The target is a predicted acetyltransferase from Clostridia.

Target sequence: MLELIPRNPSYMKGYKEYCQEFWDNNITWFKPTNPINIDANWFERTADWYSKKEKGLIQGCAKSFHYWAVDDDKFIGEFQLRPELDDELMMGIGSVGYSVRVSEWGKGYGKEILKQGLEIAKEFHLERVLLTINDDNVVSSHICEMCGGRLMDKVTVETEDEGVHVKRRYWIYL

Starting minibinder sequence: MTPADAKEHIRARAPEFERQLGVRFDVDKARLAQRAVTPEGNVKVFFRVRADLLSRPGTVIVSVTVDQVGDRITVSAEPSR

Modelled complex:
């Protein structure tokens, strides 16, 4: 059964494989950690950074909580919660984000991660969460809508990695 | 407003922001994090730029938002290492 857990060193092999899958498939809209940088000390080396992000102590970065999605002994993906929206998050990033390892796409994990992530957002006492989804990503838009997403509008966004593209902004009321 | 136009707006006021934050930064090396156009046609441009601290050794990342509405530029710095 899929669970959202805090980052956990016992899943590091699966996490590295997840990162490798995105890099090997040249996924342009999401680049997790470059797996070449994931050595035996990576988890410990990054722990302080993630702790500070949760506390809002990284200036210029929104407060963010990071979870790993696991199914028994398998690493499946990630979920992030940013409970305090600012202008940048409002435009193209959103309150929540998730990703599923490429080899596990098409198995319903994205919907399950989002459903469990929304329960976490309720525990933060959020009234609603913002999702921003590339307009051409019909799978993610459908998952968002199945989980109660209501389209607010569309914004045109330009980023270095993707160039100019359109994002849908959805609210999910909790 | 293009990212290049937004950089010119920042450059015009860079000494002000450098004094405000106690840093030295090079606007030409600012990295585009995001440029967004709202449905109303309003443009916001978000940059990150590495800057040197003036009062002690070290660098920080400065986040710069250029908001076409109201000709507003907002700056903030990430924590020093």
């Amino acid at each position: 059964m899929l669970e959202l857990i805090p980052r956990n060193p016992s899943y590091m092999k699966g996490y590295k494989e997840y990162c490798q899958e995105f890099w090997d498939n040249n996924i342009t809209w999401f680049k997790p950690t470059n797996p070449i940088n994931i050595d035996a000390n990576w988890f410990e080396r990054t722990a302080d950074w993630y702790s500070k992000k949760e506390k809002g102590l990284i200036q210029g970065c929104a407060k963010s909580f990071h979870y790993w999605a696991v199914d028994d002994d398998k690493f499946i993906g990630e979920f992030q919660l940013r409970p305090e929206l600012d202008d940048e998050l409002m435009m193209g990033i959103g309150s929540v984000g998730y990703s599923v390892r490429v080899s596990e796409w098409g198995k319903g994990y994205g919907k399950e991660i989002l459903k469990q992530g929304l329960e976490i957002a309720k525990e933060f006492h959020l009234e609603r969460v913002l999702l921003t989804i590339n307009d051409d990503n019909v799978v993610s838009s459908h998952i968002c809508e199945m989980c109660g997403g209501r389209l607010m509008d569309k914004v045109t966004v330009e980023t270095e990695d993707e160039g100019v593209h359109v994002k849908r902004r959805y609210w999910i009321y909790l | 407003m293009t990212p290049a136009d937004a950089k010119e707006h920042i450059r015009a006021r860079a000494p002000e922001f450098e004094r405000q934050l106690g840093v030295r930064f090079d606007v030409d090396k600012a990295r585009l994090a995001q440029r967004a156009v709202t449905p109303e046609g309003n443009v916001k441009v978000f940059f990150r730029v590495r800057a040197d601290l003036l009062s002690r050794p070290g660098t920080v990342i400065v986040s710069v938002t250029v908001d076409q509405v109201g000709d507003r530029i907002t700056v903030s710095a990430e924590p020093s290492r």

All structures and binding outcomes described here are computational estimates, not measurements.

Step 1 makes the binder changes Pro39Lys and Arg48Gln, which are predicted to be damaging. They lie in a loop and the second strand, respectively. Neither this variant nor the starting design docks reliably, so contacts cannot explain the difference. The starting design remains the reference, the best design so far.

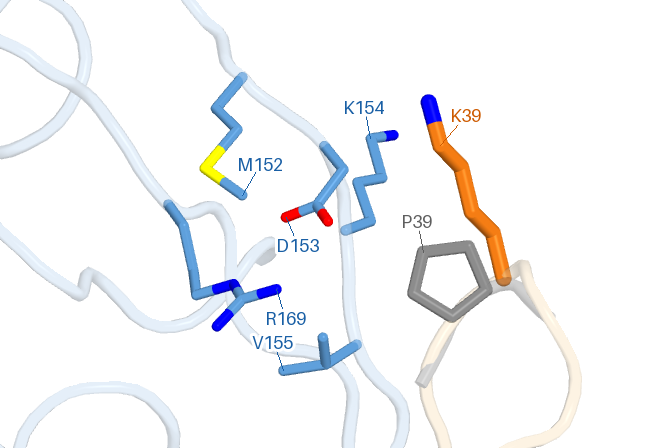
Pro39Lys is shown with the old side chain in gray, the new one in orange and target residues, including Asp153 and Lys154, in blue. Throughout, dashed lines are the polar contacts of just the one model drawn; only those that persist from model to model count as bonds in the text.

In step 2, Pro39Gln with Val64Phe is predicted to be advantageous and becomes the reference. The binder now adopts a defined position, with its Gln39 resting against target Lys154. Phe64, on the binder's third strand, makes no consistent target contact, although an indirect contribution cannot be excluded.

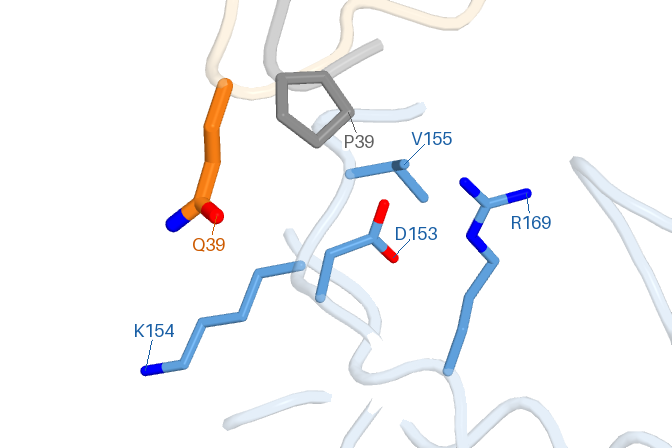
Pro39Gln is shown with target Asp153, Lys154, Val155 and Arg169.

Step 3 pairs Ala33Thr with Arg35Tyr, and the predicted effect is severely damaging. In the reference's first strand, Ala33 only grazes the target, whereas Arg35 holds target Glu158 through both a backbone hydrogen bond and a salt bridge. Tyrosine lacks the positive charge, which may help explain why the variant no longer docks reliably.

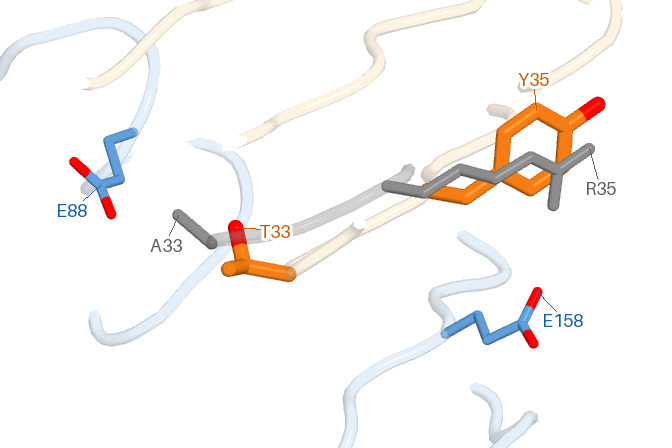
Arg35Tyr and Ala33Thr appear with target Glu88 and Glu158.

Gln34Ser and Gln39Leu, in step 4, are predicted to be strongly damaging. Binder Gln34 hydrogen-bonds to the backbone of target Glu88 and Gly92 and lies against Met91, Val157 and Thr159. Serine is probably too short to span this site, but the binder residue touching target Lys154 also changes. No clear binding mode remains.

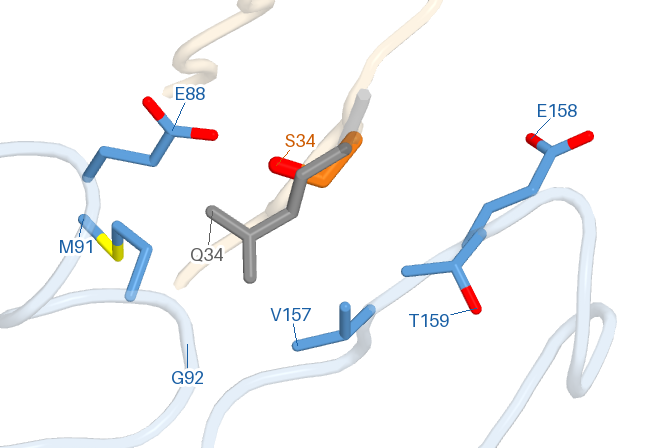
Gln34Ser is drawn with target residues including Glu88, Met91, Gly92 and Val157.

For step 5, Leu32Lys with Val60Thr is predicted to be highly damaging. Binder Leu32 leans on target Glu158, while binder Val60 merely brushes target Gln59. Lysine might seem suited to an acidic neighbor, yet the variant has no dependable placement, perhaps because leucine's packing matters more.

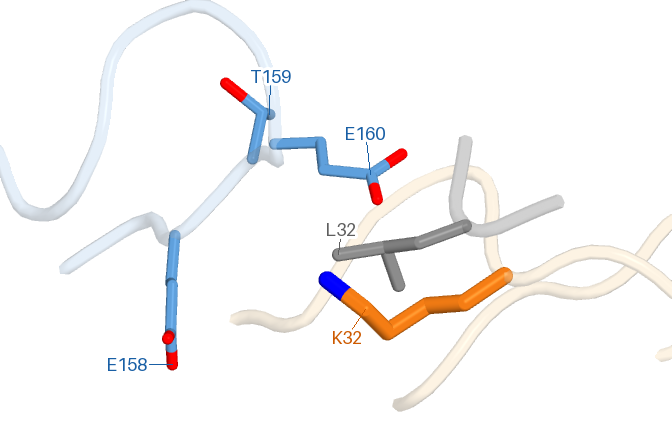
Leu32Lys is shown with target Glu158, Thr159 and Glu160.

Step 6 combines Pro3Asp, Ala33Ser and Phe46Tyr, a set predicted to be severely damaging. Binder Pro3 and Ala33 make marginal contacts, but Phe46, on the second strand, sits against the target's helical residues Asp87, Glu88 and Met91. Docking becomes uncertain, with no single change identifiable as the cause.

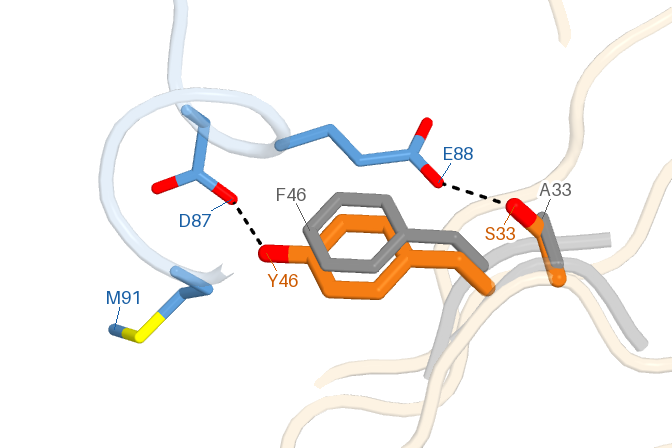
Phe46Tyr and Ala33Ser appear with target Asp87, Glu88 and Met91.

In step 7, Thr38Gln with Phe46Tyr is predicted to be strongly damaging. Binder Thr38 only skims target Met91 and Val155. Both Tyr46 variants lack a settled position, suggesting that the added hydroxyl fits poorly against the target helix, although it is never tested alone.

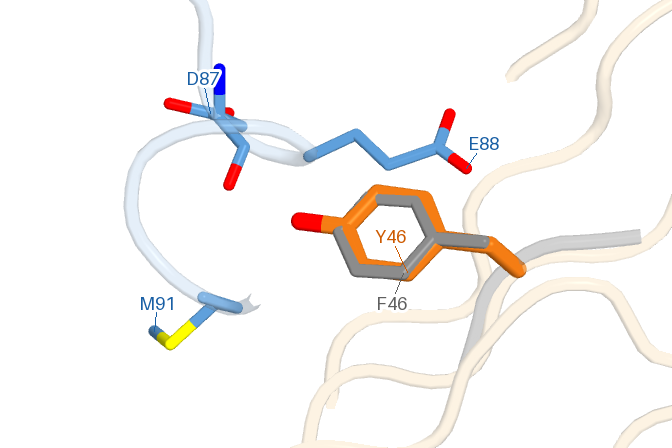
Phe46Tyr is overlaid on the reference pose with target Asp87, Glu88 and Met91.

Step 8 introduces Gln34Ser, Arg35His and Arg81Lys, with a highly damaging predicted result. In the reference, Arg35 and Arg81 form salt bridges with target Glu158 and Asp86, respectively. Histidine is mostly neutral, and lysine and serine shorten their side chains, so several weakened contacts may underlie the loss of reliable docking.

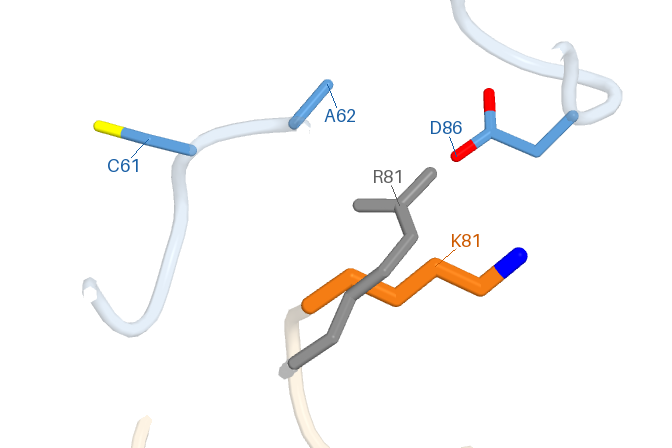
Arg81Lys is drawn with target Cys61, Ala62 and Asp86.

Gln34Leu and Arg35Glu, in step 9, are predicted to be severely damaging. Leucine cannot make glutamine's side-chain hydrogen bonds, and glutamate would bring a like charge toward target Glu158. Either could account for the variant's uncertain placement.

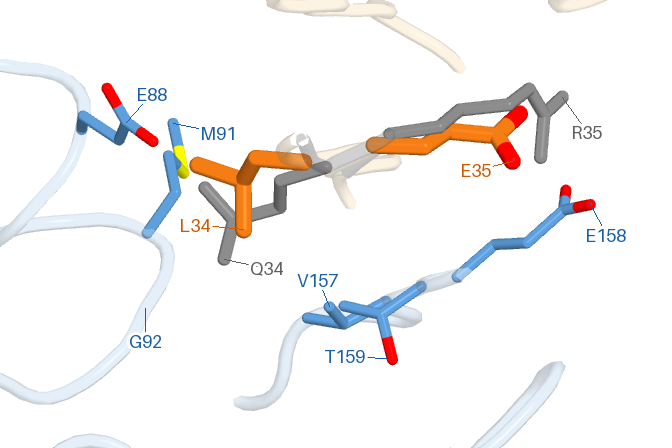
Gln34Leu and Arg35Glu are overlaid on the reference pose with target residues including Met91, Val157 and Glu158.

Step 10 brings Ala36Leu, Gln39Glu and Arg81Ile, together predicted to be strongly damaging. The original residues contact target Met91, Lys154 and Asp86, respectively, and the variant finds no clear binding mode. Isoleucine cannot maintain the salt bridge to Asp86, which is one plausible contributor.

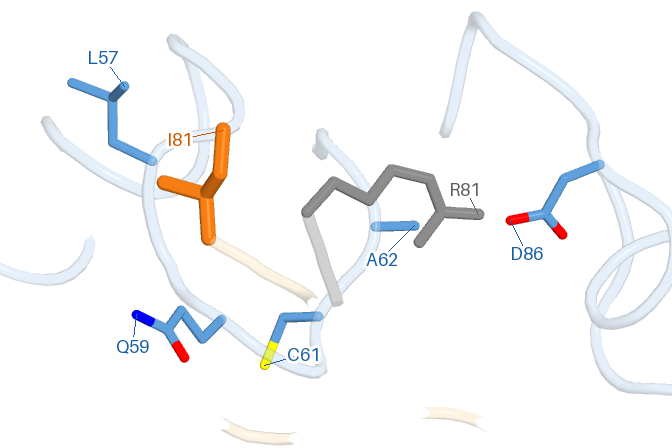
Arg81Ile is overlaid on the reference pose with target residues including Gln59 and Asp86.

In step 11, Ala12Glu, Gln34Leu and Phe47Val are predicted to be highly advantageous, and all enter the reference. Binder Leu34 gives up glutamine's hydrogen bonds but stays against target Met91 and Val157, nonpolar partners that suit it. Binder positions 12 and 47 have no persistent target contact before or after. Elsewhere, binder Arg48 now touches target Gly60 and hydrogen-bonds to its backbone. No single change can be credited, but Arg35Glu now looks the likelier problem in step 9.

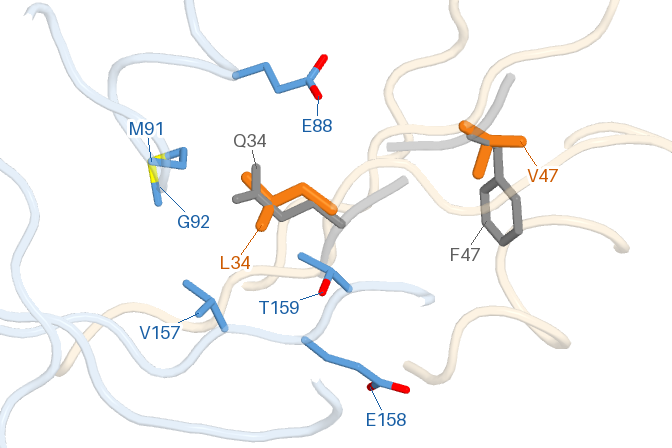
Gln34Leu and Phe47Val appear with target residues including Met91 and Val157.

Step 12 applies Leu34Ile, Arg35Leu and Gln39Asp, and the combination is predicted to be severely damaging. Binder Ile34 still meets target Met91 and Val157 and adds Thr159. However, binder Leu35 keeps the backbone bond to target Glu158 without the salt bridge, Asp39 approaches the like-charged target Asp153, and Arg48 loses target Gly60. Poorer charge matching probably contributes.

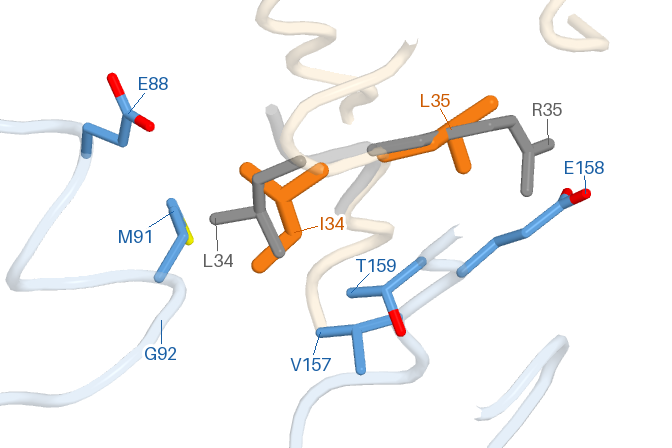
Leu34Ile and Arg35Leu are shown with target residues including Met91, Val157 and Glu158.

Pro3Leu, Leu34Phe and Phe46Val, in step 13, are predicted to be strongly damaging. Binder Leu34 and Phe46 both touch target Met91 in the reference. Enlarging one may crowd the site while shrinking the other may leave a gap, consistent with the variant's unreliable docking.

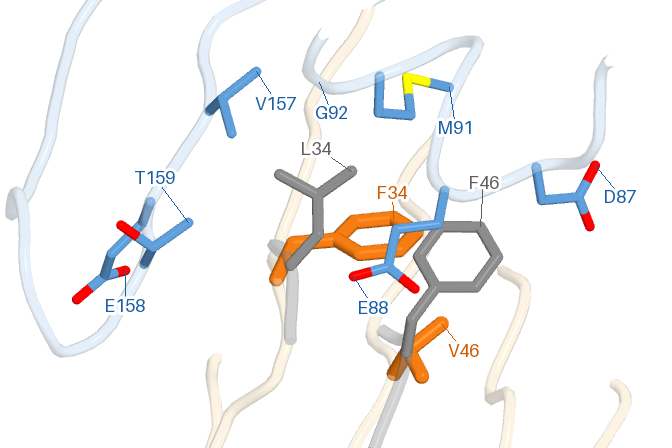
Leu34Phe and Phe46Val are drawn with target residues including Glu88, Met91 and Val157.

Step 14 makes Ala36Tyr, Thr59Ala and Ser80Asn, which are predicted to be advantageous and are carried forward. Binder Tyr36 keeps alanine's contact with target Met91 while offering a broader surface, and positions 59 and 80 lose or loosen contact with target Gln59. Binder Pro3 now rests on target Glu158, and binder Arg31 lies against target Glu160 and forms a salt bridge with Asp161. These gains may outweigh the lost backbone bond between binder Val37 and target Thr156, and the lost packing of binder Gln39 and Lys44 against target Lys154 and Met91.

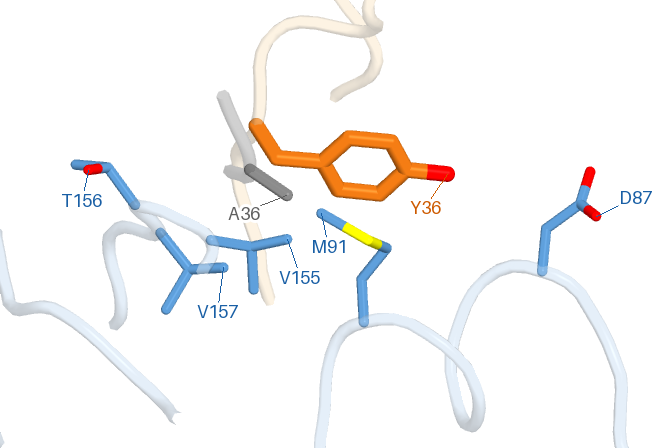
Ala36Tyr appears with target residues including Asp87, Met91 and Val157.

In step 15, Phe46Ser, Arg48Lys and Ser63Ala are predicted to be highly damaging. In the reference, Phe46 lies against target Glu88, Arg48 links Glu88 with the backbone of target Gly60, and Ser63 grazes Gly60. Serine lacks the ring and lysine lacks arginine's branched hydrogen-bonding group, which may explain why no dependable placement remains.

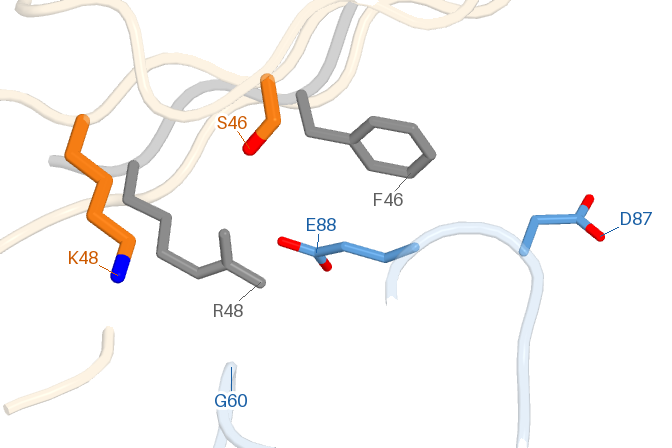
Arg48Lys and Phe46Ser are shown with target Gly60, Asp87 and Glu88.

The best design comes from step 14, has a confidently modelled interface and is predicted to be far better than the start: MTPADAKEHIRERAPEFERQLGVRFDVDKARLALRYVTQEGNVKVFVRVRADLLSRPGAVIVSFTVDQVGDRITVSAEPNR

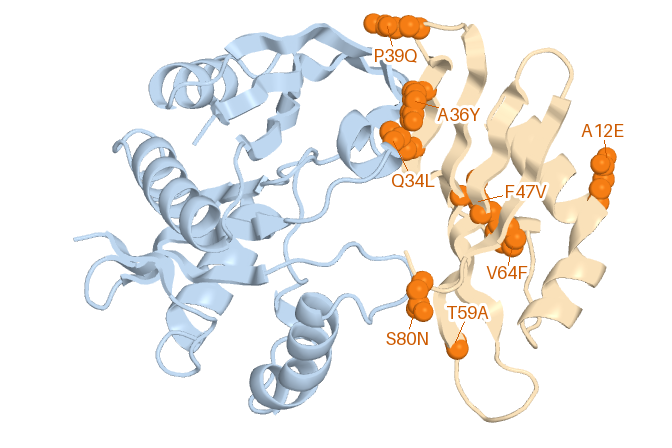
The final complex shows the target in pale blue and the binder in pale orange, with side chains that differ from the start as orange spheres.

The predictions favor a binder whose first strand pairs with the target backbone, through Leu32 to target Glu160 and Arg35 to target Glu158. They favor a medium-sized nonpolar side chain, leucine, at binder position 34 against target Met91 and Val157, with Tyr36 also on Met91 and the aromatic Phe46 on target Glu88. Positive side chains suit the surrounding acidic surface: binder Arg31, Lys44 and Arg48 pair with target Asp161, Asp87 and Glu88, respectively, and Arg48 also holds the backbone of target Gly60.

The predictions disfavor replacing binder Leu32, Arg35, Phe46, Arg48 or Arg81, placing serine or phenylalanine at position 34, and adding negative charge at positions 35 or 39. Because every step combines changes, these preferences for individual positions remain inferences.